Side-chain replacements in a nanobody designed against a nucleotidyl transferase domain

The target was a polymerase nucleotidyl transferase domain-containing protein from Acidobacteriota. Its site combined a helical face, where aromatic and charged residues mingled, with a neighboring strand and loops. All structures and binding outcomes were computed, and none was tested by experiment. Both chains were numbered sequentially, without an antibody scheme.

Target sequence: MRPEIESKRERIAEICRKYHVRRLAVFGSAVRSDFDPKHSDIDLLLELGSTLETRAEDYFGFTREVEELFGRDVDIVESGAVKNRIVREEIDRTKVLLYAA

Starting nanobody: QVQLVESGGGLVQAGGSLRLSCAASGSDISVLYAGWYRQAPGKQREVVATSADRGGTFYADSVKGRFTISRDNDKNTVDLQMNNLKPEDTADYYCRASISTPITPSRNYWGQGTQVTVSS

Predicted structure:
């Protein structure tokens, strides 16, 4: 996992607690050594523990604070939202856990 | 291939109303979360309202009771009805949405923005 992501684990945990995140992982090119920081977004796998009433507020609040933390846009995939088995298996194979409640 | 396009901005007198619309384009898409944000000159972008596909809505305190976010899943649009507009509402308004397709996971998108000017 990239040092810039690893060095921010404590701040990531604070953000996750604030927005009721159950699990967060990074996956895709940000895990691999061929990551291009100029042209790559950070891909996050998110499992929210929010109620249905609070999910949108938590989702966008989490996204905003994580983008502020990394200084770039991030792409967020919710656990269980990926229907394609091949895509789901690739995420599961490359993911690295950042936070678990 | 997926794009968000805002419309409905313009010049309006204080006390007036505008309706902003955000249309998501693309083949076979699902809009999961959506929101409206705004940025006044010299200020940071702030959230105005958000909506979940199956869930609640959020409004910033400064717009509660005046603005209403609504969704049309058949047209893939997210609208912001703005009533009783004030000069302080003058800003660029941006749509944001989390959108998935059958072959891609959900991703976040920004629109290009639409200008709202409220004159006194």
């Amino acid at each position: 996992m990239r040092p810039e992501i690893e060095s921010k684990r404590e701040r990531i945990a604070e953000i996750c607690r604030k927005y009721h995140v159950r699990r967060l992982a990074v996956f895709g090119s940000a895990v691999r050594s061929d990551f291009d920081p100029k042209h790559s977004d950070i891909d996050l796998l998110l499992e929210l523990g929010s109620t249905l009433e609070t999910r949108a507020e938590d989702y966008f609040g989490f996204t905003r604070e994580v983008e502020e933390l990394f200084g770039r846009d991030v792409d967020i995939v919710e656990s269980g939202a990926v229907k394609n088995r091949i895509v789901r298996e690739e995420i599961d194979r490359t993911k690295v856990l950042l936070y678990a409640a | 291939q997926v794009q968000l396009v805002e419309s409905g901005g313009g010049l309006v007198q204080a006390g007036g109303s505008l309706r902003l619309s955000c249309a998501a384009s693309g083949s076979d898409i699902s809009v999961l979360y959506a929101g409206w944000y705004r940025q006044a000159p010299g200020k940071q972008r702030e959230v105005v309202a958000t909506s979940a596909d199956r869930g609640g809505t959020f409004y910033a305190d400064s717009v509660k009771g005046r603005f209403t976010i609504s969704r049309d899943n058949d047209k893939n649009t997210v609208d912001l009805q703005m009533n009783n507009l004030k000069p302080e509402d003058t800003a660029d308004y941006y749509c944001r949405a989390s959108i998935s397709t059958p072959i891609t996971p959900s991703r976040n998108y920004w629109g290009q923005g639409t200008q709202v000017t409220v004159s006194s």

Each candidate was built on and compared with the best design so far, initially the starting nanobody. Replacements always refer to the binder.

The first candidate carried Ser98Val in CDR3, where serine lay against target Tyr59 and hydrogen-bonded to it. Predicted binding was weaker. No reliable pose emerged, perhaps because valine lacks the hydroxyl for that bond.

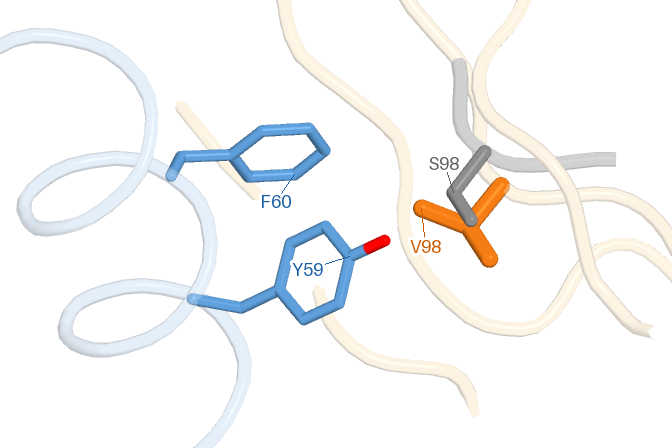
Ser98Val near target Tyr59 and Phe60, with the old side chain gray, the new one orange and target residues blue. Throughout, dashed lines are the polar contacts of just the one model drawn; the description keeps to bonds found in a majority of the models.

Thr104Tyr changed a CDR3 residue with no consistent target contact. The computed effect was neutral. Tyrosine only grazed target Val87, and gains elsewhere in CDR3 may have offset weakened contacts between binder Tyr33 and target Arg55 and Glu78.

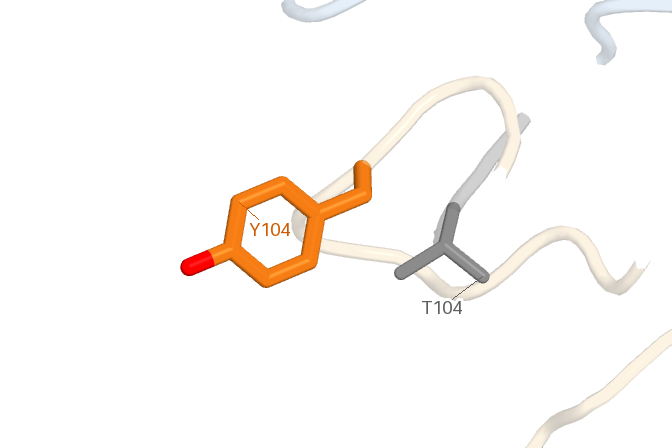
Thr104Tyr, with no target residue near enough to draw.

Tyr33Asp replaced a CDR1 ring that hydrogen-bonded to target Arg55 and Glu78 and also rested on Ala56, Tyr59 and Phe60. Predicted binding deteriorated sharply. The complex could not be placed confidently; a short carboxylate presumably could neither cover that surface nor suit target Glu78.

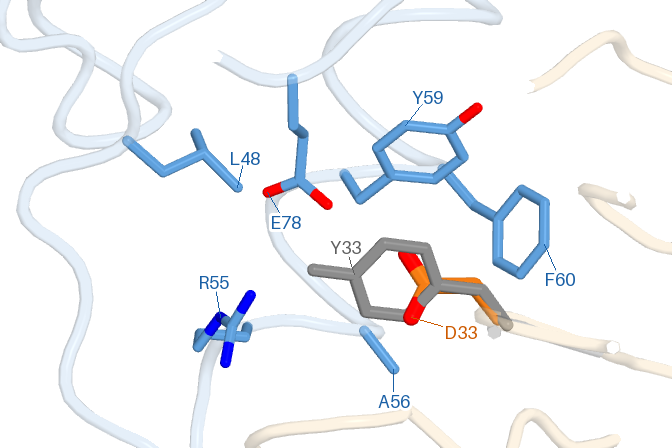
Tyr33Asp overlaid on the earlier pose, with target Arg55, Ala56, Tyr59, Phe60 and Glu78.

Ala34Leu and Arg107Tyr came together. The CDR1 alanine had skimmed target Phe60, and the CDR3 arginine formed a salt bridge with target Asp75. Their effect on predicted binding was neutral. Leucine remained peripheral, while tyrosine lay against target Arg32, His39, Asp75 and Val77. This packing, with new CDR3 contacts to target Phe35, may have compensated for losing the salt bridge and binder Ser106's hydrogen bond.

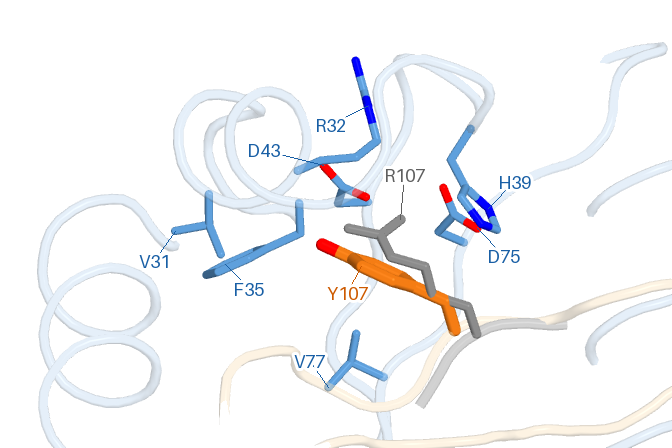
Arg107Tyr with target Arg32, Phe35, His39, Asp75 and Val77.

Ala97Asn and Ile103Ala altered CDR3 residues that lightly touched target Phe60 and Val87, respectively. Calculations indicated that the pair was neutral toward complex formation. Asparagine still brushed target Phe60 and alanine just reached target Asn84, suggesting that neither position contributed much.

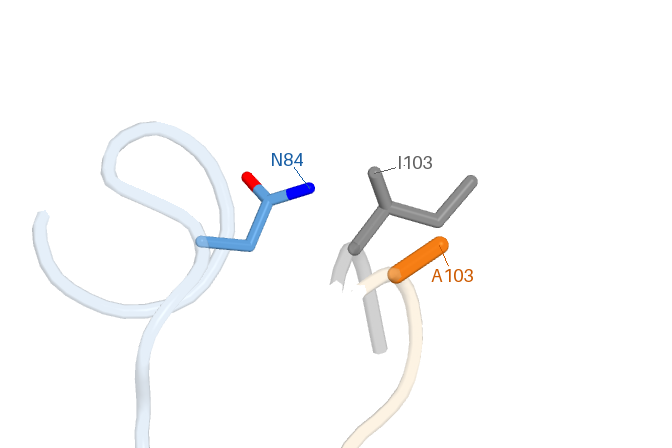
Ile103Ala beside target Asn84.

Ser51Lys in CDR2 accompanied Ser106Thr in CDR3. The first serine grazed target Ala56, and the second hydrogen-bonded to the backbone of target Ile76. The modelled binder became neither tighter nor weaker. Lysine stayed marginal, and threonine traded the hydrogen bond for packing on target Val77. Binder Ser98 also lost its bond to target Tyr59, so that bond alone seemed not to explain the need for serine.

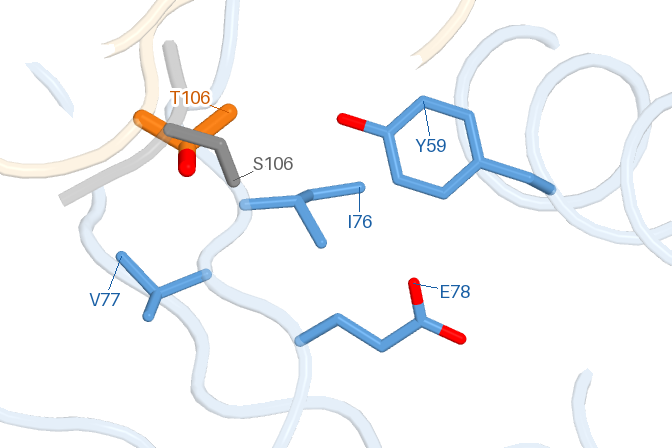
Ser106Thr with target Tyr59, Ile76, Val77 and Glu78.

Ser51Tyr placed a ring where serine had only skimmed target Ala56. Predicted binding was on par with the best design so far. Tyrosine made the same slight contact, so its bulk apparently found little to engage.

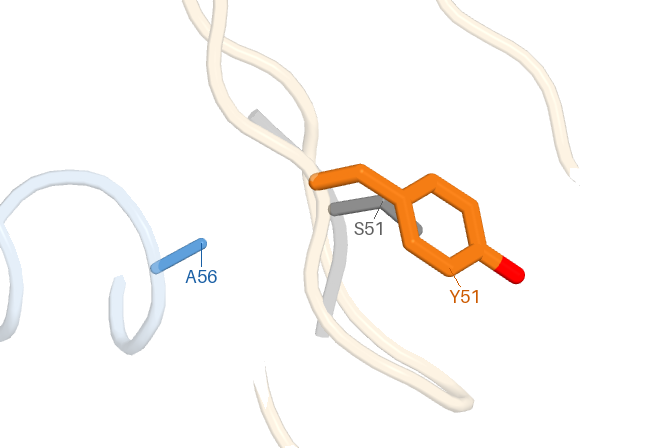
Ser51Tyr beside target Ala56.

Asn108Asp changed a CDR3 amide that hydrogen-bonded to target Tyr59. The computed effect was unfavorable. No dependable pose was found. Aspartate keeps the shape but cannot donate a side-chain hydrogen bond, and its charge may have been unwelcome near target Glu67.

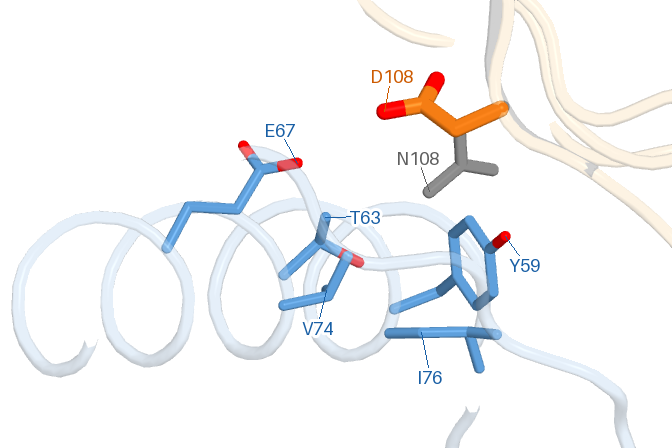
Asn108Asp overlaid on the earlier pose, with target Tyr59, Thr63, Glu67, Val74 and Ile76.

Ala52Ile enlarged a CDR2 residue resting on target Ala56. Predicted binding remained essentially unchanged. Isoleucine leaned on target Arg55 instead, apparently exchanging one modest contact for another.

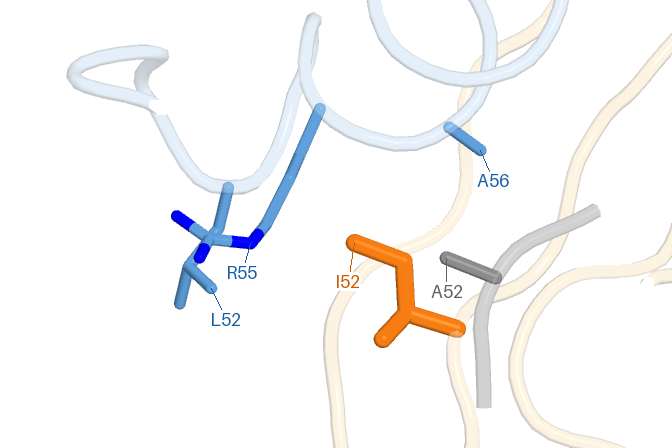
Ala52Ile with target Leu52, Arg55 and Ala56.

Arg96Asp reversed a CDR3 charge that paired with target Glu67, on a side chain that also lay against target Phe60. The effect was a reduction in predicted binding. The pose became uncertain, plausibly because repulsion replaced the salt bridge and the long chain's packing was lost.

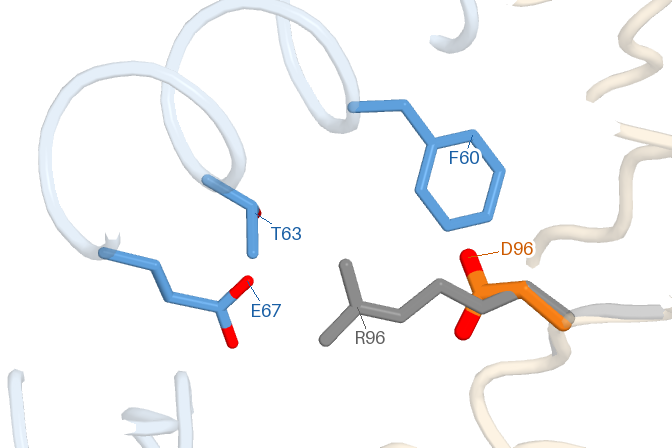
Arg96Asp overlaid on the earlier pose, with target Phe60, Thr63 and Glu67.

Pro102Val was combined with Asn108Gln in CDR3. Proline had brushed target Asn84, while asparagine bonded to target Tyr59. Calculations indicated no appreciable change in complex formation. Valine made no persistent contact, whereas glutamine packed against and hydrogen-bonded to target Tyr59 and Thr63. Set beside the aspartate result, this suggested that a neutral amide mattered more than its length.

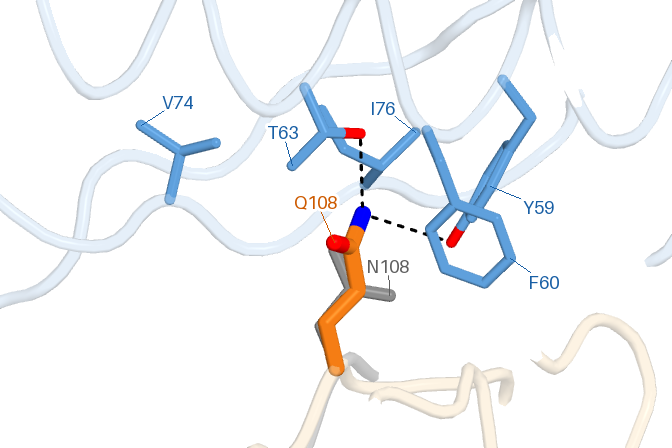
Asn108Gln with target Tyr59, Phe60, Thr63, Val74 and Ile76.

Tyr33Arg revisited the ring nestled among target Arg55, Ala56, Tyr59, Phe60 and Glu78. The nanobody became a weaker binder in the prediction. No convincing pose resulted. Since both charges fared poorly here, this pocket probably favored an uncharged ring with a hydrogen-bonding tip.

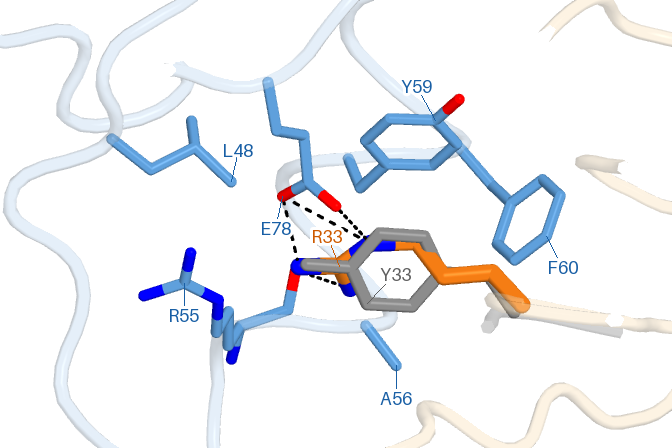
Tyr33Arg with target Arg55, Ala56, Tyr59, Phe60 and Glu78.

Phe58Tyr added a hydroxyl to a CDR2 ring lying against target Glu57. Predicted binding matched that of the best design so far. The packing persisted, and the hydroxyl evidently found no partner on the target.

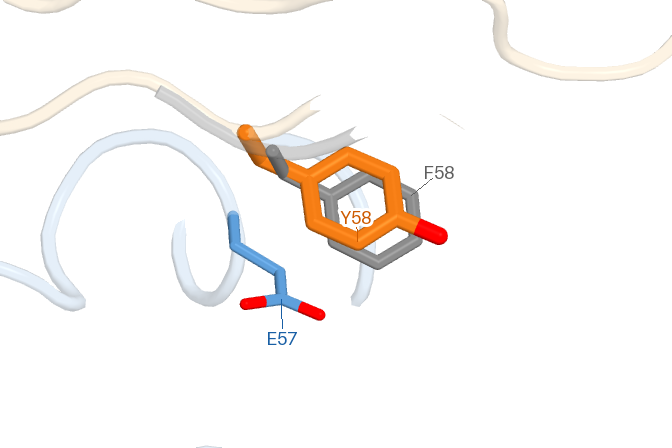
Phe58Tyr beside target Glu57.

Phe58Glu substituted an acid for the same ring against target Glu57. The computed effect was neutral. Glutamate kept the contact despite the like charges, although binder Tyr33 lost its bond to target Arg55. The ring at position 58 thus appeared dispensable.

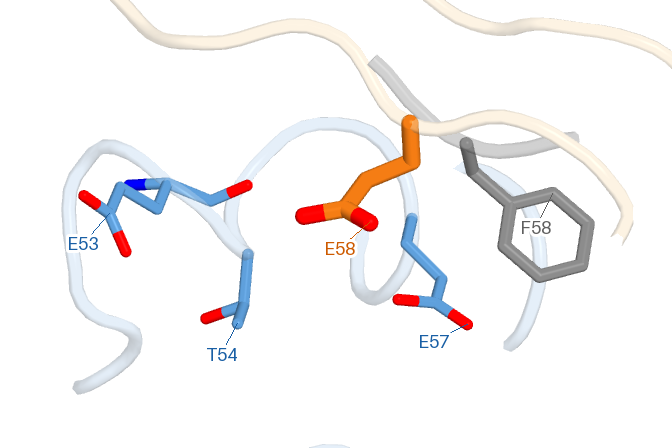
Phe58Glu with target Glu53, Thr54 and Glu57.

Phe58Gly and Thr104Tyr removed the ring beside target Glu57 and added one where threonine had lacked a stable contact. Predicted binding improved greatly, and this candidate became the best design so far. Glycine hardly reached target Glu57, while tyrosine settled on target Phe35 and binder Arg107 met target Arg32 despite their like charges. Thr104Tyr alone had been neutral and Phe58Gly was never tried alone, so neither could take sole credit. Removing bulk from CDR2 may have let the aromatic contact form.

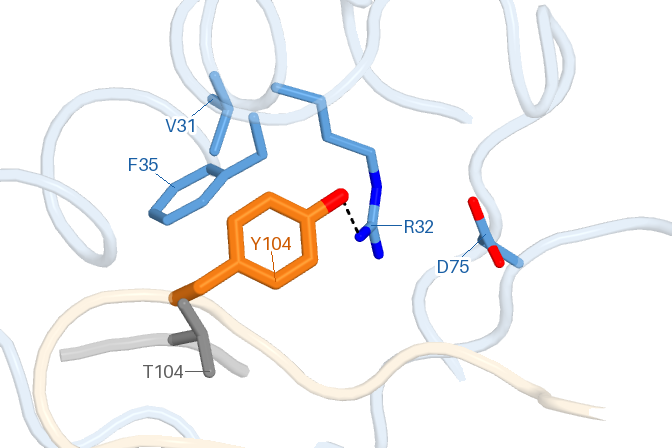
Thr104Tyr with target Val31, Arg32, Phe35 and Asp75.

On this new background, Ser51Ile was paired with Tyr104Glu. Serine had grazed target Ala56 and Phe60, and tyrosine rested on target Phe35. The effect was a reduction in predicted binding. Isoleucine only brushed target Ala56, glutamate held no contact, and binder Arg107 left target Arg32. Because position 51 had tolerated larger residues, losing the ring seemed the likelier cause, though it was not isolated.

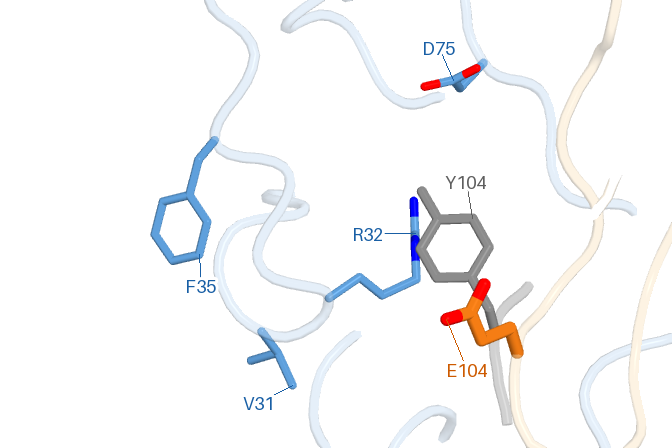
Tyr104Glu with target Val31, Arg32, Phe35 and Asp75.

Ser98Arg lengthened the residue that packed against and bonded to target Tyr59. Calculations indicated that it strongly disfavored complex formation. No trustworthy pose was obtained. Together with the valine result, this suggested a confined space suited to a small polar side chain.

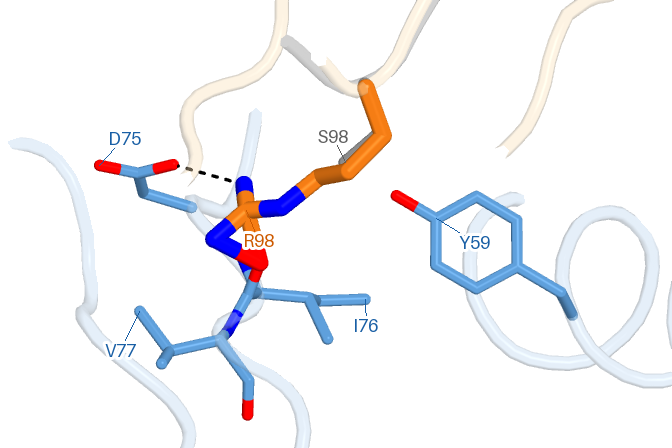
Ser98Arg with target Tyr59, Asp75, Ile76 and Val77.

Ala52Asp introduced an acid where alanine rested on target Ala56. The modelled binder became tighter, and the replacement was kept. Aspartate retained that contact and formed a salt bridge with target Arg55, as did neighboring binder Asp53. These pairings apparently outweighed the approach of binder Arg54 to the same arginine, a lost backbone bond to target Leu52, and the departure of binder Arg96 from target Phe60. Isoleucine had reached target Arg55 without benefit, which pointed to charge as the useful feature.

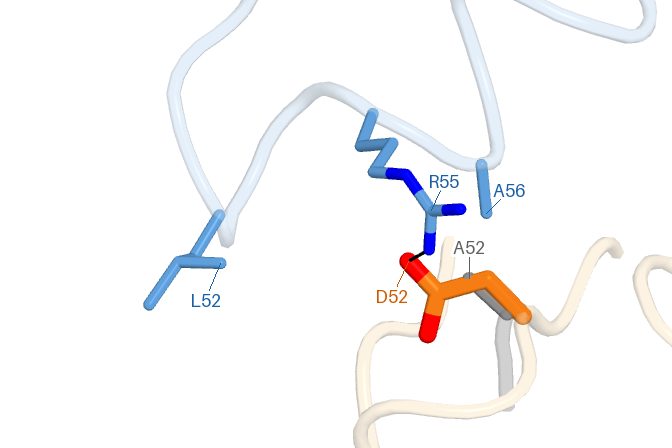
Ala52Asp with target Leu52, Arg55 and Ala56.

The best design overall carried Ala52Asp, Phe58Gly and Thr104Tyr. Its predicted binding was far better than at the start, although confidence in the interface was only moderate.

Final sequence: QVQLVESGGGLVQAGGSLRLSCAASGSDISVLYAGWYRQAPGKQREVVATSDDRGGTGYADSVKGRFTISRDNDKNTVDLQMNNLKPEDTADYYCRASISTPIYPSRNYWGQGTQVTVSS

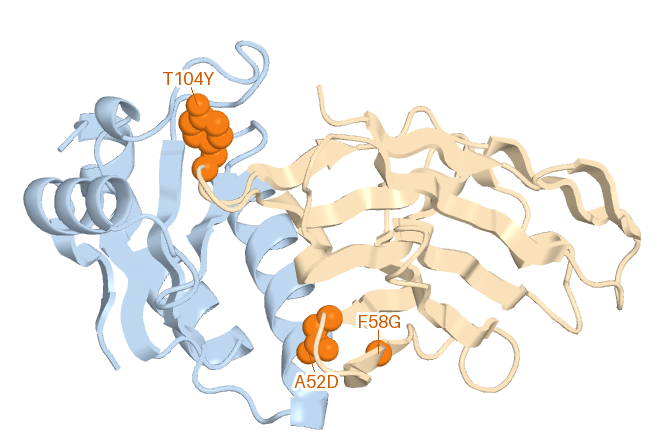
The final complex, with the target pale blue, the binder pale orange and the changed side chains as orange spheres.

The predictions favored an interface centered on target Arg55, Tyr59 and Phe60. Binder position 33 called for tyrosine, which combined packing with hydrogen bonds to target Arg55 and Glu78. Target Tyr59 was best met by a small serine at binder position 98 and a neutral amide at 108. Complementary charges were favored on either side, with binder Arg96 facing target Glu67 and binder Asp52 facing target Arg55. Glycine at 58 and tyrosine at 104 were favored as a pair, although the latter's contact with target Phe35 was not evident in the final model. Binder positions 34, 51, 97, 102, 103, 106 and 107 appeared more tolerant, mostly on the evidence of paired replacements. The predictions argued against either charge at 33, larger side chains at 98, and acids at 96, 108 and probably 104.